The target is a MORN repeat variant from Pseudomonadota.

Target sequence: MQGKTRYANGQPVFRQEDELLTYYFKTGLKKAQGRSVAGVMQGEWLFWRETGELWQIGHFRDGVKHGDWLRLARDGSVEKRETFAEGKAVRGAAP

Starting binder sequence: MTDAEFDRLLKPNGPAAALVKAARATFRARGRMSRAEYRRRISRVLGRANAHLEVLLTNSEGSRDDPVYRRQVGEYERLRAVLERLLRQ

The two are predicted to dock like this:
Amino acid sequence: MQGKTRYANGQPVFRQEDELLTYYFKTGLKKAQGRSVAGVMQGEWLFWRETGELWQIGHFRDGVKHGDWLRLARDGSVEKRETFAEGKAVRGAAP
Amino acid sequence: MTDAEFDRLLKPNGPAAALVKAARATFRARGRMSRAEYRRRISRVLGRANAHLEVLLTNSEGSRDDPVYRRQVGEYERLRAVLERLLRQ
Repeated sequence: MQGKTRYANGQPVFRQEDELLTYYFKTGLKKAQGRSVAGVMQGEWLFWRETGELWQIGHFRDGVKHGDWLRLARDGSVEKRETFAEGKAVRGAAP
Repeated sequence: MTDAEFDRLLKPNGPAAALVKAARATFRARGRMSRAEYRRRISRVLGRANAHLEVLLTNSEGSRDDPVYRRQVGEYERLRAVLERLLRQ
């Protein structure tokens, strides 16, 4: 039996399937998904709004923010871009 | 903090179990590594816990009052608090 990993309505809060970790909204729609091994997030992570559209694309390395993090508007356009190294925001080379 | 107190505060039986186990292994070995290495390892577990907390807390408006959700968030928050205490000495 899995531990207590379900919302009161019975929907999973998260599901670990091999290396793929998915967090869910209470509605059953995906909230966030990406690779996690032994609690360590790696690589590309996708984040969705409660209404189902993608709102953020980011990356982790060794469990901390890494690389480009994009925030998307509801129409799909990029609202914000931030780059991280070892969990800290950094500036790009070009001004 | 003693081993017994650590084990009372953090149980490896919930959603944070993998990180709790990593923290416990590091804590139990604290006398067998340099203080700098100990602090690096505790800090890494802390960062990983913070990543899970960020994911759980982001866009949580429809879930934030659910008692099971709150308990799961609370497990990561308790892990964070213990690790921060260890880093403060």

All structures and changes in binding described here are computed predictions, not measurements.

## Candidate 1

What do L56F, L57K, T58I and S63E do to the starting binder, our first template? L56 rests on target Y23, S63 hydrogen-bonds to target Y7, and L57 grazes target K31, which bonds to the binder backbone at 56 and 58.

Result: The candidate scores below the template. E63 gains a salt bridge to target K31, but both backbone bonds disappear, which may outweigh it.

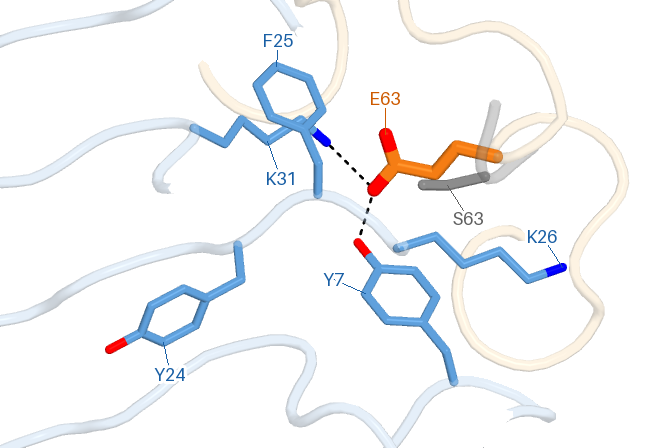
S63E near target Y7, K26 and K31, with the old side chain gray, the new orange and target residues blue. Dashes in these pictures mark polar contacts in a single prediction; the text goes by what most predictions agree on, which may be fewer bonds.

## Candidate 2

Loop residue N59 lies against target F25. How does N59A fare?

Result: It is a poorer predicted binder. Alanine still touches F25, but probably covers less of the ring.

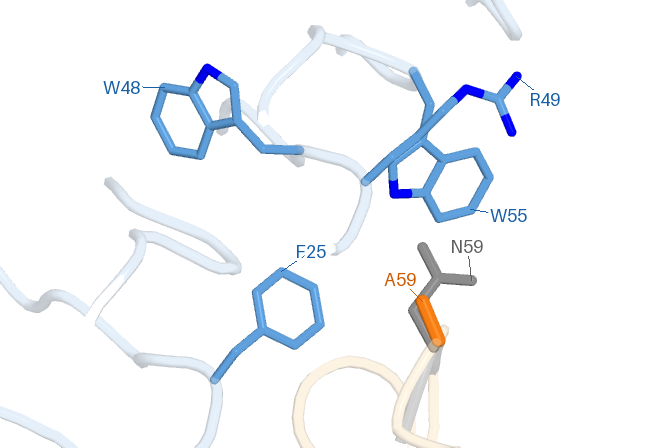
N59A near target F25 and W55.

## Candidate 3

What if P15V, H52Y, T58W and N59I are combined? The original residues touch target F14, M41, W55 and F25, respectively.

Result: The set is predicted to be damaging. The binder cannot be placed reliably, so no contacts explain why.

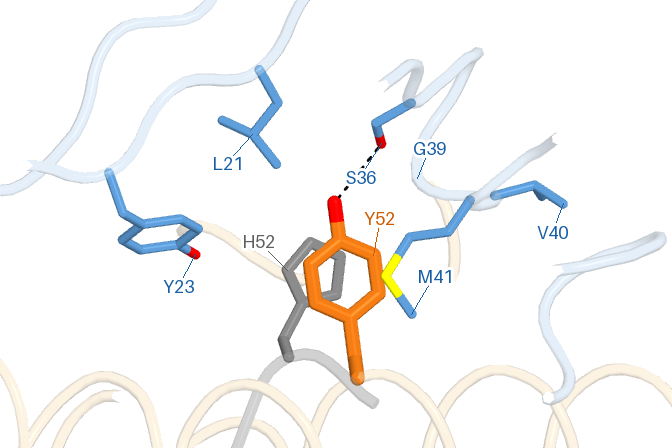
H52Y near target Y23, G39 and M41.

## Candidate 4

What about H52Y alone? In helix 3, H52 touches target M41 and hydrogen-bonds to the target's Y23 and G39 backbone.

Result: It is predicted to be tolerated, but is not kept. Tyrosine retains the G39 bond and swaps target Y23 for S36, apparently an even trade.

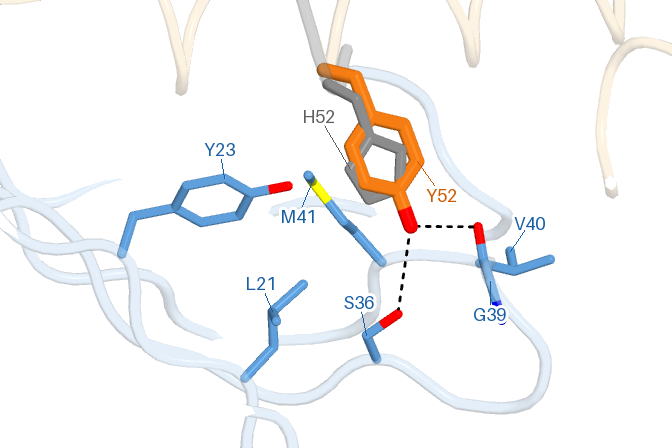
H52Y with target Y23, S36 and G39.

## Candidate 5

P15 in helix 2 sits on target F14, while G47 in helix 3 skims target G63. What do P15Q and G47A do?

Result: The pair is predicted to boost binding and enters the template. Q15 still touches target F14 and adds packing and a hydrogen bond with target Y23. Its longer, polar side chain may help, though A47, lightly touching target G63 and V64, could contribute too.

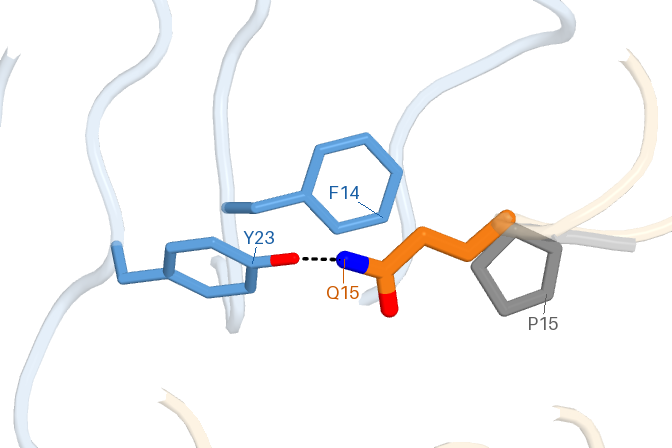
P15Q beside target F14 and Y23.

## Candidate 6

Loop residue T58 touches target W55 and bonds through its backbone to target K31. How does T58Y compare?

Result: It scores about level, and T58 stays. Tyrosine adds packing on target K31 and F47 and hydrogen bonds to the target backbone at K31 and W48. Why these bring no gain is unclear.

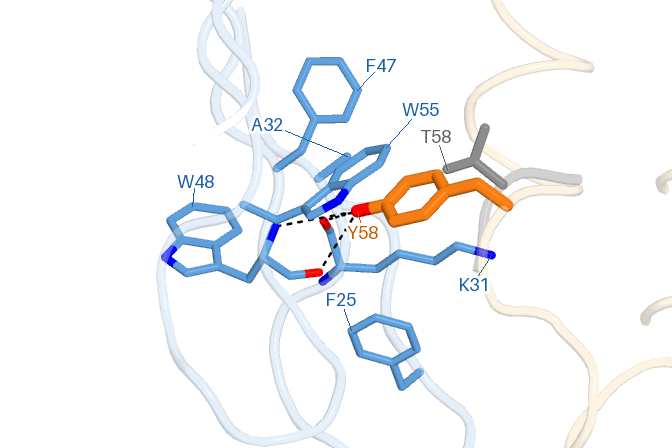
T58Y among target K31, F47, W48 and W55.

## Candidate 7

What follows from L19K, S63P, R71M and Q72M? L19 touches target G39 and S63 target Y7. In helix 4, Q72 grazes target T5 and F14, while R71 has no lasting contact.

Result: By the model, this candidate is far less likely to bind. M72 settles on target V13 and F14, but K19 disengages and Q15 loses target Y23. Weaker anchoring of helix 2 may be responsible.

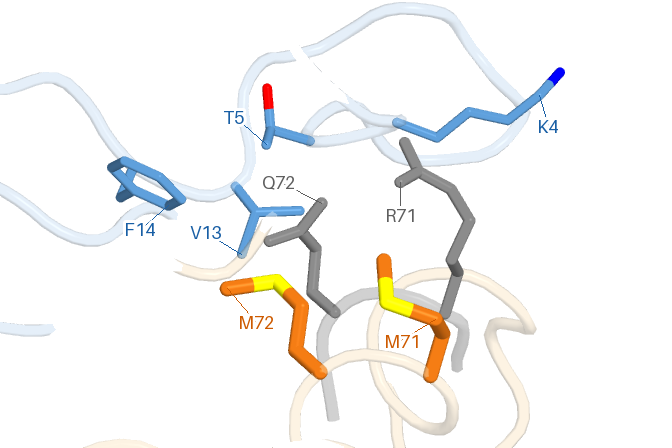
Q72M and R71M near target K4, V13 and F14.

## Candidate 8

Neither A25 in helix 2 nor E84 in helix 4 consistently meets the target. What do A25E and E84R do?

Result: Predicted binding is essentially unchanged, plausibly because both remain outside the interface. Neither is kept.

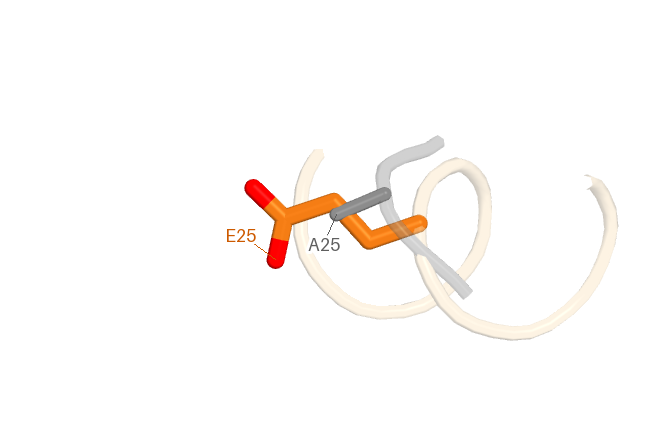
A25E, with no target residue close enough to draw.

## Candidate 9

How do H52M and S63G fare? H52 bonds to target Y23 and G39, and S63 leans on target Y7.

Result: The pair scores far below the template and yields no reliable complex. Methionine cannot reproduce histidine's hydrogen bonds, and glycine may loosen the loop, but either explanation is conjecture.

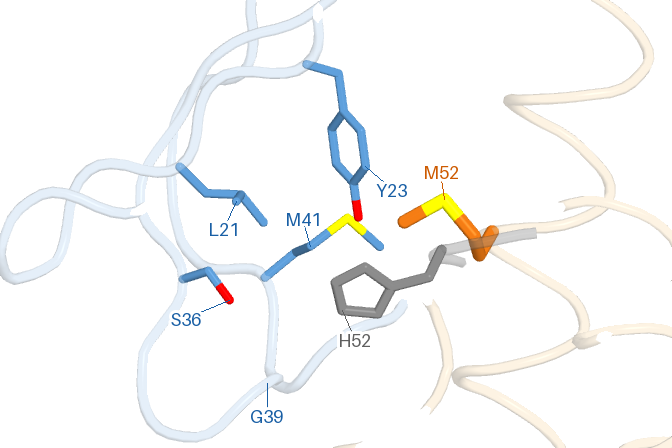
H52M near target Y23, G39 and M41.

## Candidate 10

Q15 hydrogen-bonds to target Y23, and R48 in helix 3 to the backbone of target D62. What about Q15V with R48D?

Result: The changes are predicted to diminish binding. Both positions keep their packing but lose those bonds, and target D62 may repel the new aspartate.

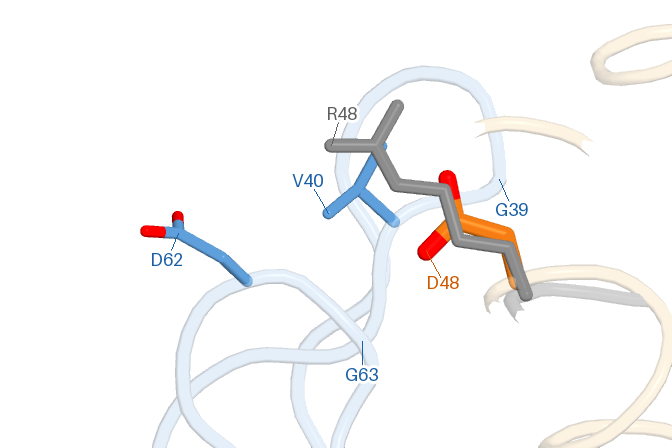
R48D near target V40 and D62.

## Candidate 11

What do D66G and Y69F do? Both original residues touch target Y7, and loop residue D66 also bonds to the target's A8 backbone and forms a salt bridge with target K26.

Result: This is a much poorer predicted binder. Both positions leave Y7, and D66's bonds vanish. The loop probably loses an anchor, although the two effects cannot be separated.

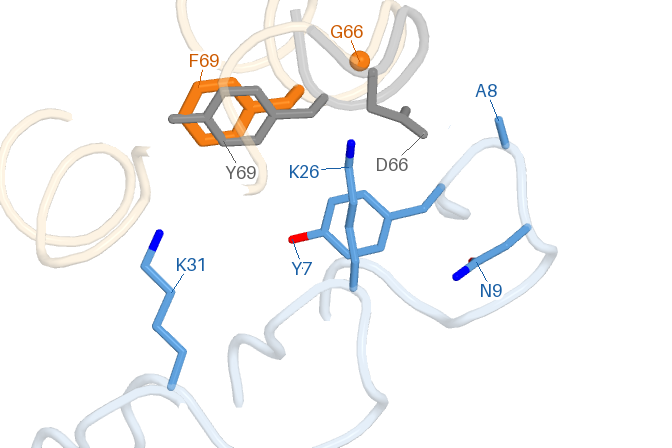
D66G and Y69F near target Y7, A8 and K26.

## Candidate 12

K11 in helix 1 has no regular target partner, while S63 rests on target Y7. How do K11R and S63A compare?

Result: They are predicted to be advantageous and join the template. R11 stays off the target and A63 keeps the Y7 contact. A methyl group may suit that ring, but no new contact explains the gain.

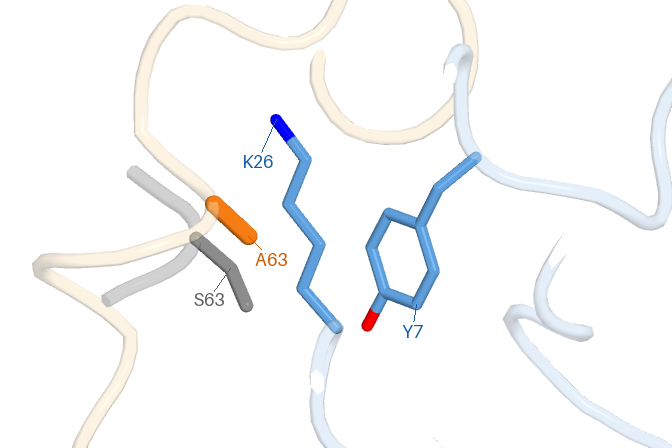
S63A beside target Y7 and K26.

## Candidate 13

P12 in helix 1 makes no persistent target contact. What does P12A do?

Result: The predicted effect is neutral, so the template stands. Alanine does not engage the target either.

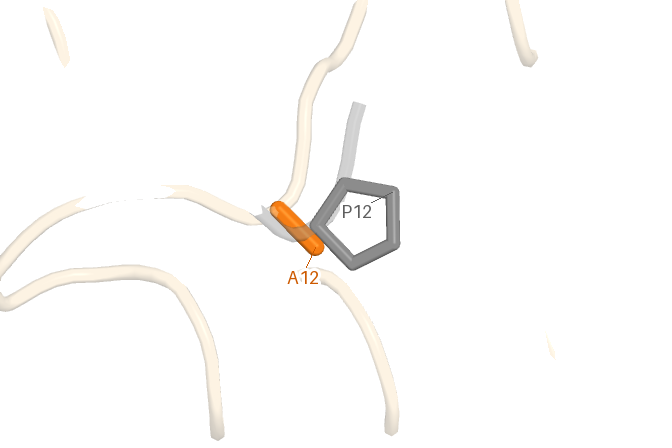
P12A, with no target residue near enough to show.

## Candidate 14

What if P12A comes with G14P, R48A and D65G? R48 contacts target V40, D62 and G63, G14 brushes target K4, and P12 and D65 lack steady partners.

Result: The candidate scores above the template and replaces it. A48 keeps target V40, while binder R44 gains a salt bridge to target D62. Shortening residue 48 may make room for that pairing, though no single change can be credited.

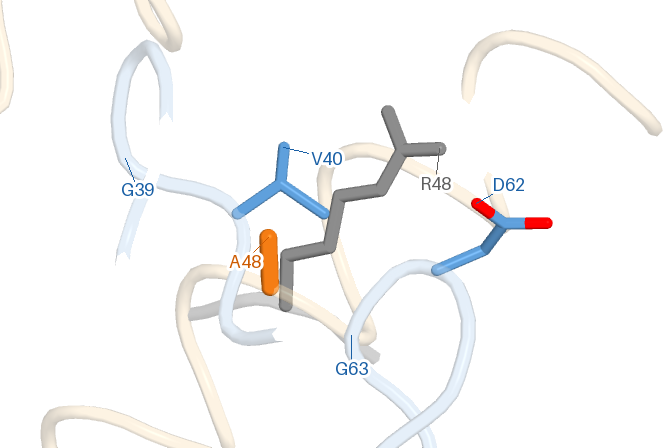
R48A near target V40, D62 and G63.

## Candidate 15

How do R11Q, A12L, L19F and L56F fare? R11 and A12 have little or no target contact, while L19 meets target G39 and L56 target Y23.

Result: Predicted binding falls sharply. F56 reaches target V13, but binder Q15 loses its bond to target Y23, and binder A18 and A48 leave target A38 and V40. The larger rings may shift the helices.

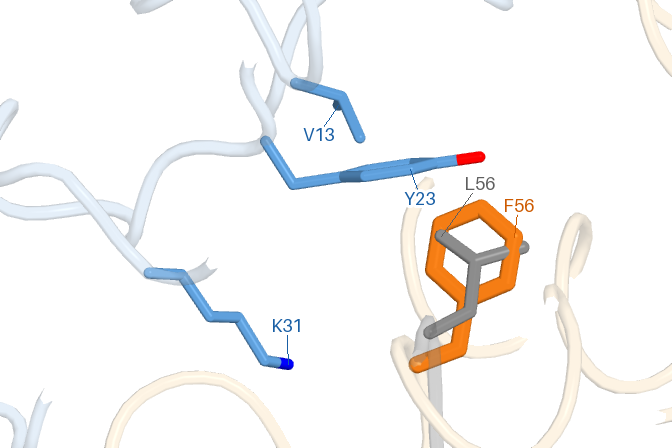
L56F near target V13, Y23 and K31.

## Candidate 16

Q15 contacts target F14 and Y23, and E54 in helix 3 forms a salt bridge with target K65. What do Q15L and E54Q do?

Result: Binding is less likely, by the model. L15 disengages and neutral Q54 only grazes K65, suggesting that one or both polar interactions matter.

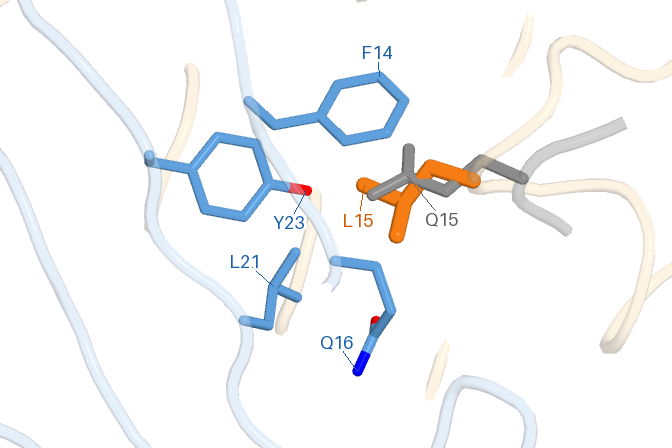
Q15L near target F14, Q16 and Y23.

## Candidate 17

E75 in helix 4 has no stable target contact. What about E75I?

Result: It gives a better predicted binder and is kept. I75 stays off the target, but binder N13 meets target F14, and Q15 trades its bond to target Y23 for one to target Q16 while touching target L21. The effect appears indirect, and its cause is unclear.

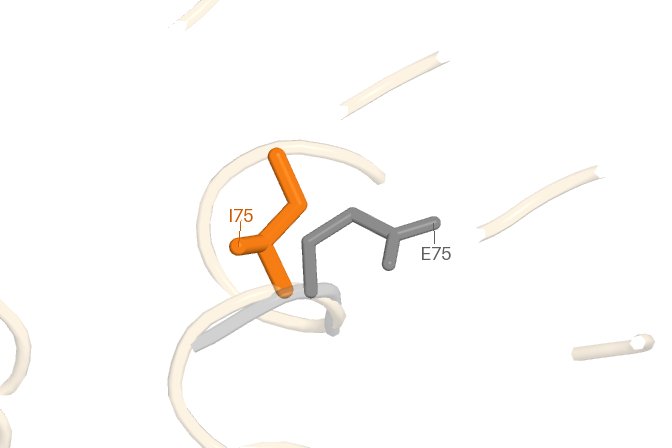
E75I, with no target residue close enough to appear.

## What the target wants

Candidate 17 is the best design, with predicted binding far above the start. It carries K11R, P12A, G14P, P15Q, G47A, R48A, S63A, D65G and E75I.

Final sequence: MTDAEFDRLLRANPQAAALVKAARATFRARGRMSRAEYRRRISRVLAAANAHLEVLLTNSEGARGDPVYRRQVGIYERLRAVLERLLRQ

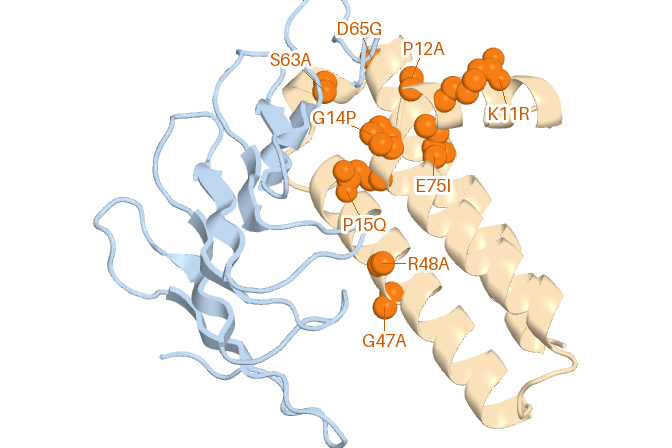
The final complex, with the target pale blue, the binder pale orange and side chains that differ from the start as orange spheres.

In helix 3, the predictions favor a hydrogen-bonding ring at binder position 52 (histidine or tyrosine) facing target G39, an acid at 54 for target K65, and aliphatic residues at 55 and 56 against target Y23. The binder backbone at 55, 56 and 58 holds target K31. Alanine suffices at 48 alongside R44, which pairs with target D62.

In helix 2, they favor polar glutamine at 15 and leucine at 19. Further along, they favor asparagine over alanine at 59 against target F25, and small A63, acidic D66 and aromatic Y69 around target Y7, with D66 also pairing with target K26.

The predictions argue against removing the polar groups at 15, 52, 66 and 69, neutralizing 54, placing an acid at 48 or lysine at 19, and putting phenylalanine at 19 or 56. These warnings come from combined changes, so each is less certain on its own.